# A nanobody interface with a Spirochaetota HMA domain

The target was an HMA domain-containing protein, or possibly one domain of it, from an unclassified Spirochaetota bacterium: MGHCSGCDGNCSGESCDTHSHGDCGGCEDITLTIKNFSQEAGRASLKMLSRFTAVKKSRLSGNKLLFKLASPSEITRIKSFLKDKGIQLV

The starting binder was a 121-residue nanobody: QVQLQESGGGLVQPGGSLRLSCAASGRILSTDDMSWFRQAPGKEREFVATAGRSEEGRFYADSVQGRFTVSRDNAKNTVYLQMNSLKPEDTAVYYCAIIRETPAHEIHTYWGQGTQVTVSS

Predicted complex (target, then binder):
């Protein structure tokens, strides 16, 4: 279920665009597995993913990063970025 | 539950400077990242800068590295973006965001309303 995140409680208007989507009908489901997992690496990776606007509904489950990707071509750039920051992927 | 209000936008000449502010209210956690994104007309929203908590570094998009500085005042729950050496390509609506990791290890993002920055000769 998608929710509006970051919309304020201002009664006078819907002045923000709703960007919280529980659905991403055209998105690809991605799973990346972190090699030599630590909680620190997993949480850092999760926050690094938040910098990519094409990444939706990201979460960490065990040693796996799970997210929806709105632009399939972005996967190579995302993997490269994580590897450049020291995240080892399977 | 989180409310964000950006301010400080406006019209500036190339080479000029602006300082944006974003005041956050409601339930703000010390572990939240306070970030800036921007969206130019006809383009997708893109990452600009983020300020993590005290042990996390500051991160910048390549296009603004060296020109923009992000900072935060935790007592005021306010994040700032000092923008120097502004170029026309920096013209955009700038959005403040709170990026929160939930106890279930999901990312929730809270967005502000945006403030317009226009760099024009």
């Amino acid at each position: 279920m998608g929710h509006c995140s970051g919309c304020d409680g201002n009664c006078s208007g819907e002045s923000c665009d709703t960007h919280s989507h529980g659905d991403c009908g055209g998105c690809e489901d991605i799973t990346l597995t972190i090699k030599n997992f630590s909680q620190e690496a997993g949480r850092a990776s999760l926050k690094m993913l938040s910098r990519f606007t094409a990444v939706k509904k990201s979460r960490l489950s065990g040693n796996k990063l799970l997210f929806k990707l709105a632009s399939p071509s972005e996967i190579t750039r995302i993997k490269s970025f994580l590897k450049d920051k020291g995240i080892q992927l399977v | 539950q989180v409310q964000l209000q950006e301010s400080g936008g406006g019209l500036v000449q190339p080479g000029g400077s602006l300082r944006l502010s974003c005041a956050a209210s409601g339930r703000i956690l010390s572990t939240d990242d306070m970030s800036w994104f921007r969206q130019a007309p006809g383009k997708e929203r893109e990452f600009v800068a983020t300020a993590g908590r005290s042990e996390e570094g500051r991160f910048y998009a390549d296009s603004v590295q060296g020109r923009f500085t992000v900072s935060r005042d935790n007592a005021k729950n306010t994040v700032y973006l000092q923008m120097n050496s502004l170029k026309p390509e920096d013209t955009a609506v700038y959005y403040c965001a709170i990026i929160r990791e939930t106890p279930a290890h999901e990312i929730h993002t809270y967005w502000g309303q945006g403030t317009q920055v226009t760099v024009s000769s």

The site comprised a helical stretch of the target bearing R43, L46, K47, S50 and R51, the following loop around T53, and the segment from S58 to L60. Binder CDR3 ran along that segment and against the helix, while CDR1, CDR2 and the framework met target K47, R51 and T53. Residues are numbered sequentially along each chain, without an antibody numbering scheme.

All structures and binding outcomes were computed from modelled interfaces, and none was measured. Each step altered the incumbent, the best design up to that point, and was compared with it.

## Contacts with the target helix

The first step was I99→T, at a CDR3 residue resting against target S50. The change was disfavored by the calculation, and the variant could not be placed reliably. The smaller, more polar threonine may have covered the helix less well.

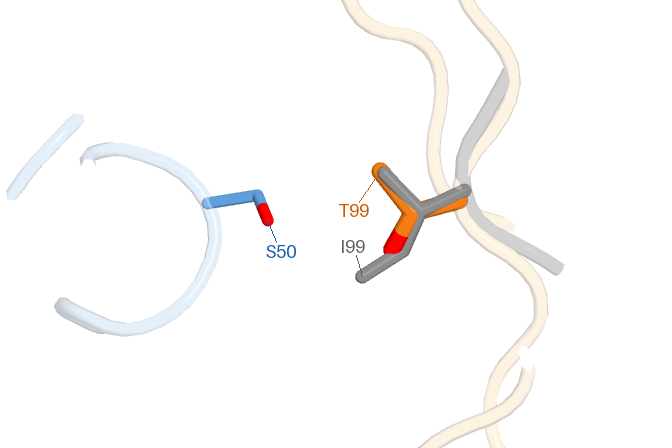
I99→T beside target S50, with the old side chain in gray, the new one in orange and target residues in blue. Each close-up shows one of several predicted models, with close polar atoms joined by dashes; some don't hold up in repeat predictions, and the text doesn't count them.

D33→S/Y110→W replaced a CDR1 aspartate that formed a salt bridge with target K47 and a CDR3 tyrosine with no steady target contact. The pair was predicted to diminish binding greatly, and no dependable pose emerged. Losing the charge pair was a plausible cause, although the bulkier tryptophan could have contributed.

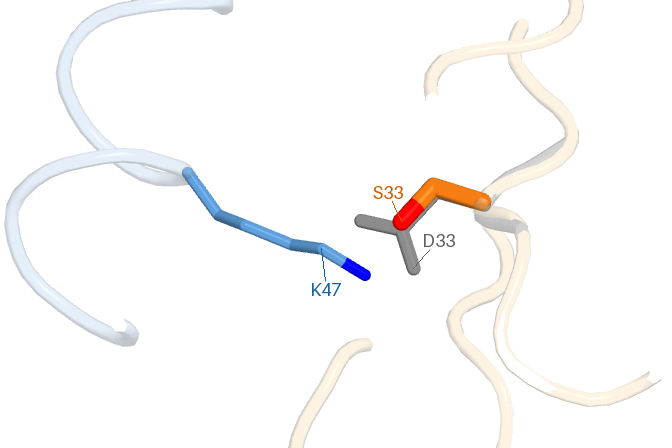
D33→S near target K47, with the variant laid onto the earlier design's pose.

## CDR3 along the target strand

H105→Y/H108→K altered two CDR3 histidines. H105 lay against target L60 and shared a backbone hydrogen bond with it, whereas H108 had no lasting contact. The calculation favored this variant, which became the incumbent. In a shifted pose, Y105 kept both interactions with L60, leaned against target R43 and hydrogen-bonded to target Q39. The longer, hydroxyl-tipped ring seemed to bridge strand and helix. K108 made no steady contact, but its share of the gain was not isolated.

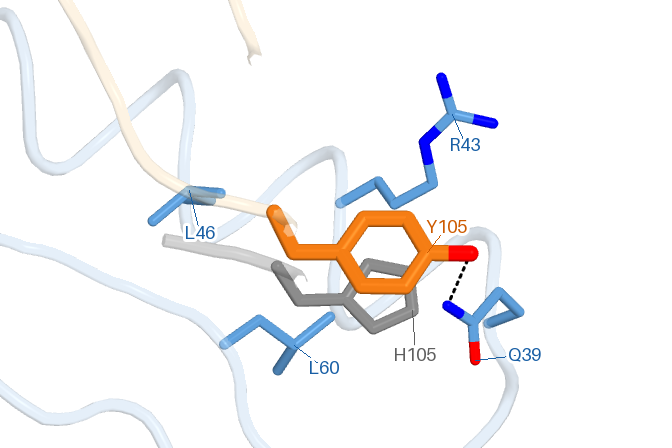
H105→Y with target Q39, R43, L46 and L60.

E106→Q removed the charge from a CDR3 residue lying against target R59. Binding was predicted to diminish sharply. The pose moved, and Q106 only grazed target L46, S58 and R59. Binder Y105 gained packing against target Q39, but binder I107 lost its backbone hydrogen bond to target S58. Although E106 had formed no salt bridge, its charge may have helped hold the loop against this basic surface.

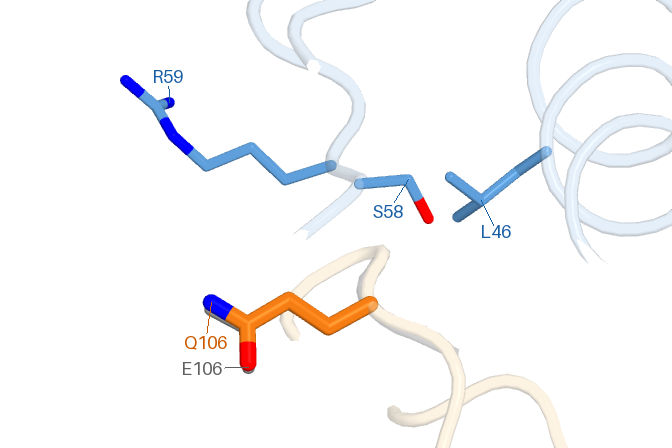
E106→Q with target L46, S58 and R59.

## Around target R51 and K47

F59→S/Y105→W exchanged the CDR2 ring resting on target R51 and the tyrosine spanning target Q39, R43 and L60. This step was strongly disfavored by the calculation. S59 hydrogen-bonded to R51, while W105 kept the tyrosine's neighbors but lost the hydrogen bond to Q39. As the pose shifted, binder E101 left target L46 and binder I107 lost its backbone bond to target S58. Either change could have unsettled CDR3.

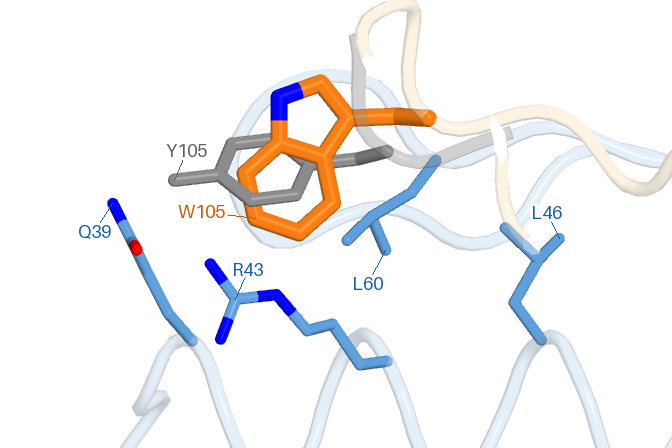
Y105→W with target Q39, R43, L46 and L60.

Binder F59→L then altered the contact with target R51 alone. It was predicted to diminish binding severely, and the placement of the nanobody became uncertain. Leucine offers an arginine neither a flat aromatic face nor a side-chain hydrogen bond, which may explain why hydrophobicity was insufficient.

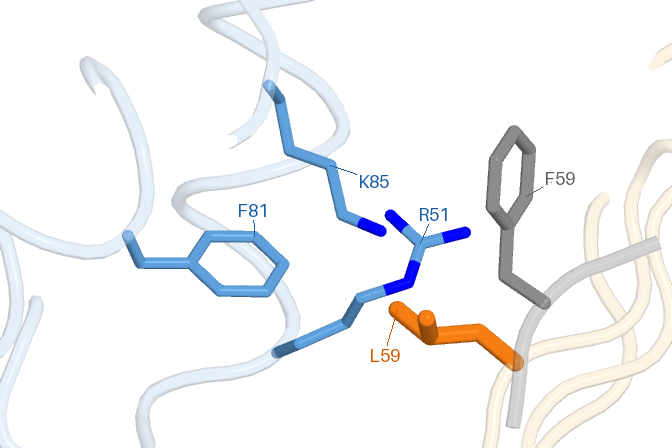
F59→L with target R51, F81 and K85.

F59→L/K108→D combined the same replacement opposite target R51 with a charge reversal at a CDR3 position lacking steady contact. The calculation again heavily disfavored the variant, and gave no trustworthy pose. Since leucine alone had done likewise, this showed only that the aspartate did not rescue it.

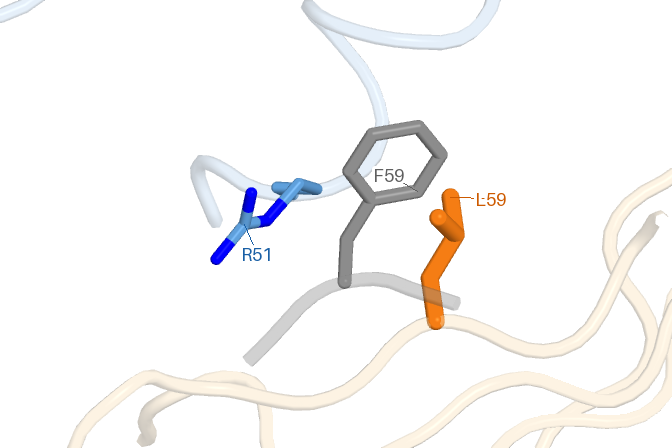
F59→L beside target R51.

D33→G removed the binder side chain paired with target K47. The calculation disfavored it. The nanobody adopted a different pose, in which G33 merely brushed target S38 and E40. Together with the earlier serine variant, this suggested that the salt bridge helped fix the binder's orientation.

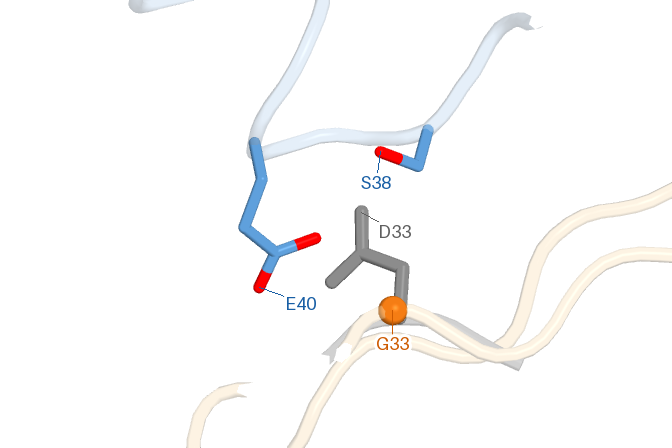
D33→G with target S38 and E40, the old binder laid onto the new pose.

## CDR3 between helix and strand

I107→V shortened a binder residue that nestled against target L46 and K47 while its backbone bonded to target S58. A large loss of binding was predicted, with no well-defined pose. Valine lacks just one methylene group, so the fit here apparently depended on the full reach of isoleucine.

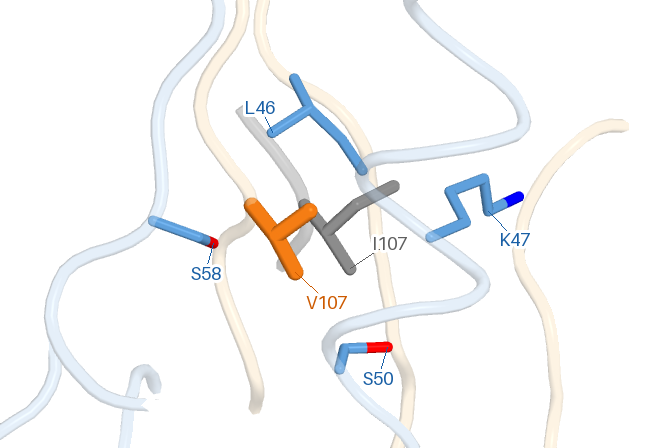
I107→V with target L46, K47, S50 and S58.

I107→T put a polar residue at the same contact with target L46 and K47. This too was strongly disfavored by the calculation, and the complex could not be modelled with confidence. Threonine shares valine's short reach and would probably have placed a hydroxyl against nonpolar carbon.

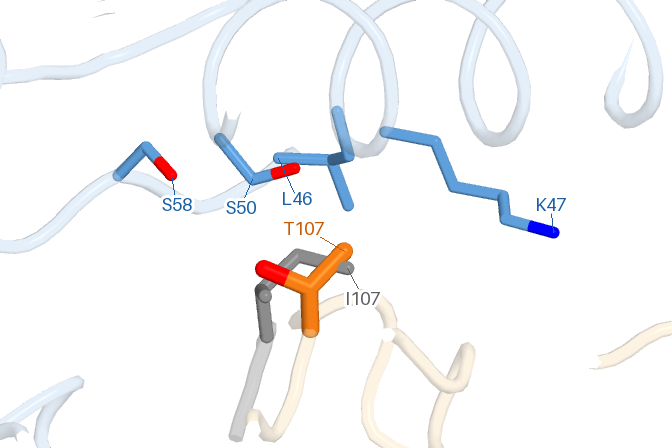
I107→T with target L46, K47, S50 and S58.

E56→S/Y105→G changed a CDR2 residue without steady contact and removed the ring that met target Q39, R43 and L60. The pair was predicted to diminish binding substantially and left the pose unresolved. Glycine was the likelier cause, since it gives up side-chain packing and loosens the backbone, but the two changes were not separated.

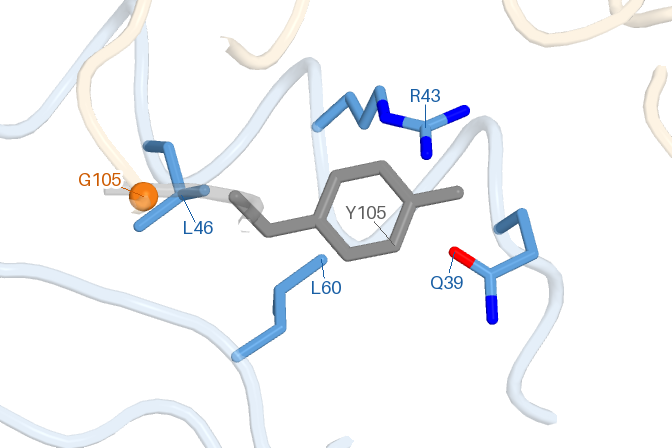
Y105→G with target Q39, R43, L46 and L60.

E101→D shortened the CDR3 acid that lay against target R43 and L46 and formed a salt bridge with R43. The calculation disfavored it by a wide margin and found no reliable arrangement. With the charge preserved, the result suggested that glutamate's length was needed to reach the arginine or to pack along the helix.

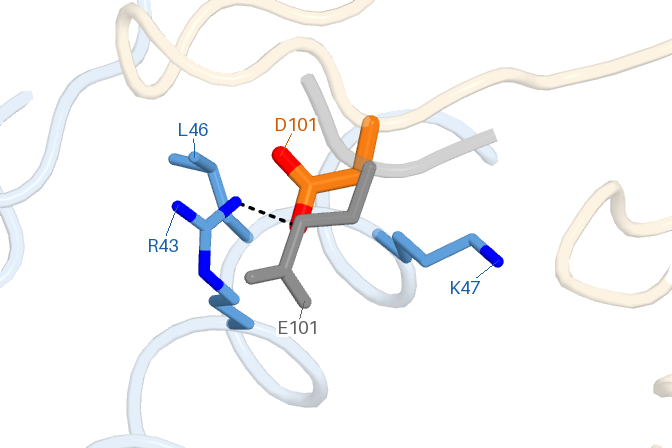
E101→D with target R43, L46 and K47.

I99→T/I107→W replaced the binder isoleucines touching target S50 and target L46 and K47, respectively. Predicted binding fell steeply, and no convincing pose remained. Tryptophan may have been too large for the space, although I99→T had already been disfavored alone.

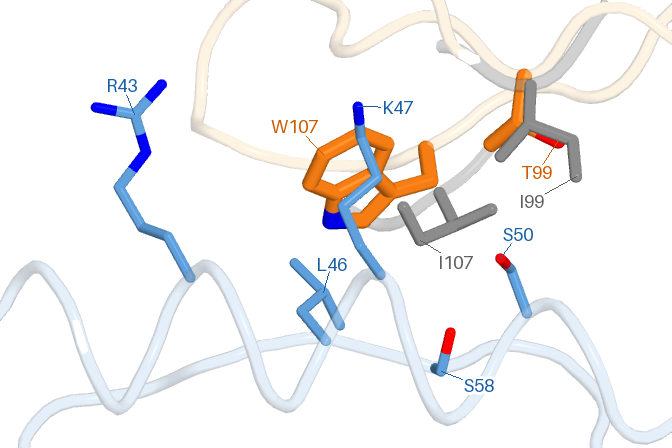
I107→W/I99→T with target R43, L46, K47, S50 and S58, the variant laid onto the earlier design's pose.

I99→V/Y105→K trimmed the binder's contact with target S50 and replaced its ring beside target Q39, R43 and L60. The combination was strongly disfavored by the calculation, again without a settled pose. Lysine would have brought positive charge near R43, and valine would have filled less space, so either could have been responsible.

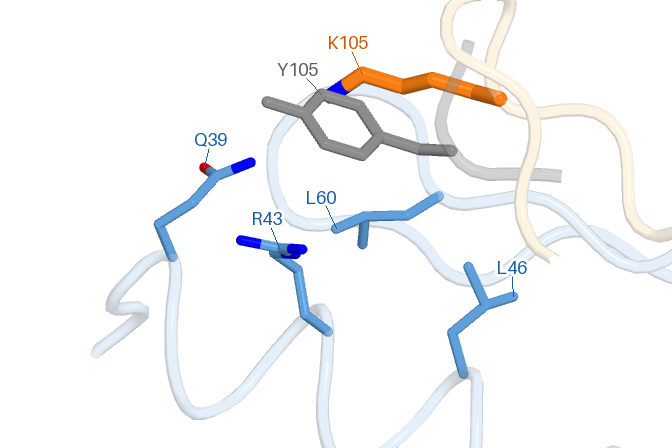
Y105→K with target Q39, R43, L46 and L60, the variant laid onto the earlier design's pose.

## The end of the helix and the adjoining loop

T109→R lengthened a CDR3 residue that had no steady contact with the target. It was predicted to boost binding, and the variant became the incumbent. R109 lay against target S50 and hydrogen-bonded to the backbone of target S50, F52 and V55. The pose shifted, and framework F37 gained contact with target R51. Arginine can donate hydrogen bonds to the carbonyls exposed where a helix ends, a benefit that apparently outweighed the nearby positive charge of target K56.

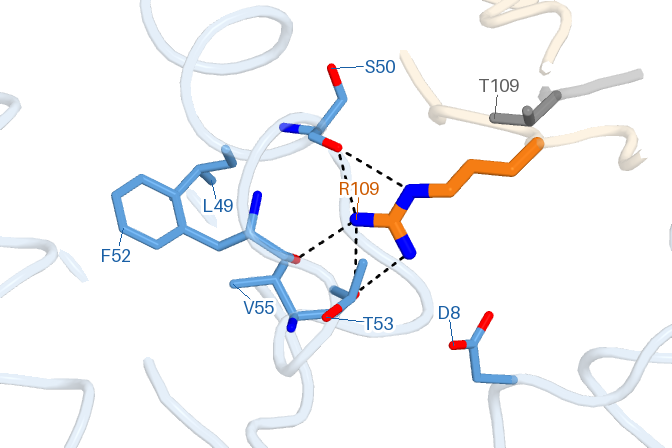
T109→R with target D8, L49, S50, F52, T53 and V55.

F59→N/Y110→F altered the binder ring on target R51 and the CDR3 tyrosine that lacked a steady contact. Predicted binding was essentially unchanged, so the incumbent was kept. In a shifted pose, N59 hydrogen-bonded to R51 and F110 met target G13 and E14. A ring at binder position 59 was therefore dispensable in this combination, though the new F110 contacts may have offset a loss.

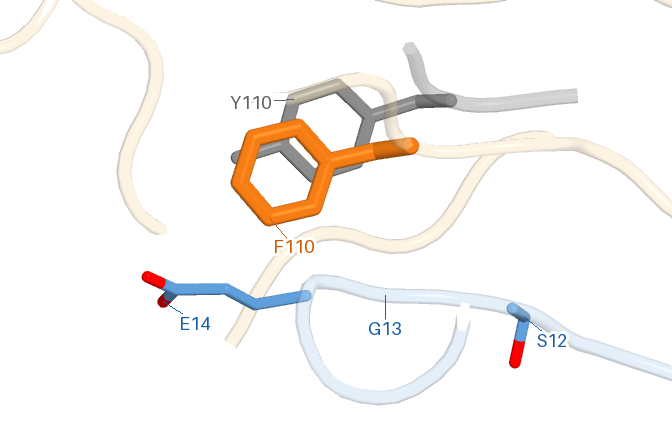
Y110→F with target S12, G13 and E14.

R109→Y replaced the binder arginine bonded to the backbone of target S50, F52 and V55. The calculation disfavored the change. Tyrosine kept the packing and hydrogen bond at S50 but lost the bonds to F52 and V55. Binder I99 and I107 settled against S50 as the pose moved, while binder F37 left target R51. A single hydroxyl apparently could not replace the arginine's spread of donors.

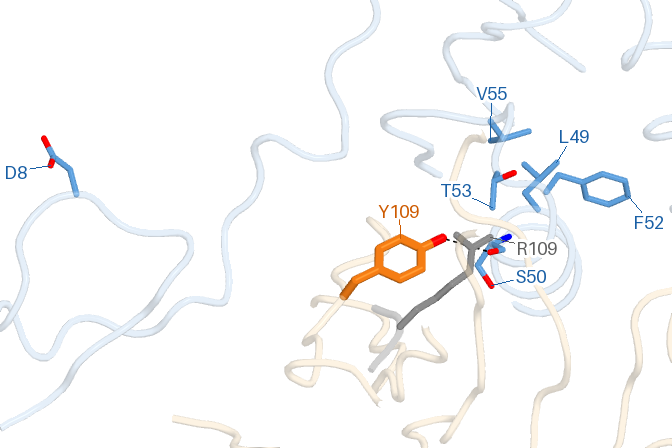
R109→Y with target D8, L49, S50, F52, T53 and V55.

Binder T50→D placed an acid at a CDR2 position that had only skimmed target R51. The calculation was indifferent to it, and the incumbent stayed. D50 formed salt bridges with target K47 and R51, while binder I107 lost contact with K47. That loss, or the cost of removing water from charged groups, may have cancelled the gain.

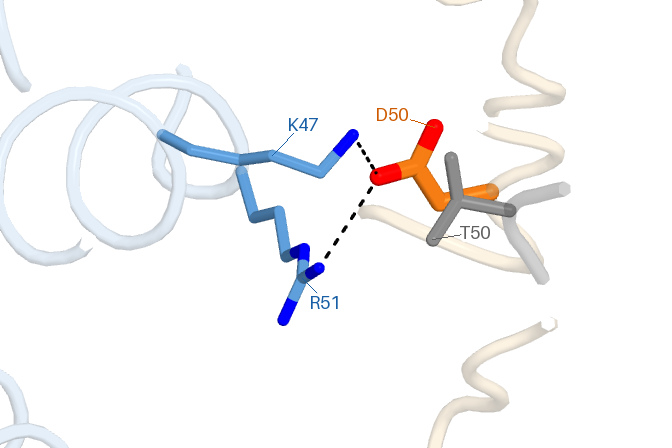
T50→D with target K47 and R51.

## The resulting interface

The best design overall carried H105→Y/H108→K/T109→R. It had a confidently modelled interface and was predicted to bind far better than the starting nanobody.

Its sequence was: QVQLQESGGGLVQPGGSLRLSCAASGRILSTDDMSWFRQAPGKEREFVATAGRSEEGRFYADSVQGRFTVSRDNAKNTVYLQMNSLKPEDTAVYYCAIIRETPAYEIKRYWGQGTQVTVSS

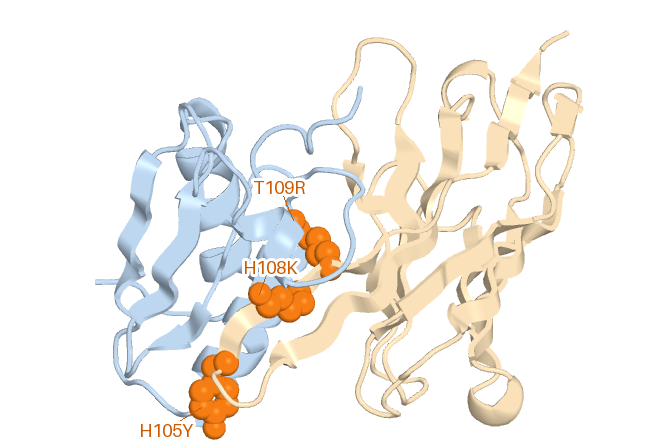
The whole final complex, with the target in pale blue, the binder in pale orange and side chains that differ from the start as orange spheres.

The predictions favored a binder that met this basic surface with precisely placed acids: D33 at target K47, the full length of E101 at target R43, and E106 beside target R59. They also favored a CDR3 backbone paired with target S58 and L60, with Y105 reaching target Q39 and R43, and I107 fitted against target L46 and K47. Isoleucine was preferred to threonine at binder position 99. At the end of the helix, binder R109 supplied the long hydrogen-bond donor that suited the backbone of target S50, F52 and V55. Binder F37, F47 and F59 lay around target R51, with asparagine tolerated at 59 alongside Y110→F, and framework F37, R45 and W111 held target T53.

The predictions argued against shortening binder E101 or I107, removing the charge of D33 or E106, and placing leucine at 59. Every variant that replaced Y105 was also disfavored, though each carried a second change. Extra salt bridges brought no predicted gain in themselves, and the calculation favored extending the interface while preserving the existing fit of CDR3.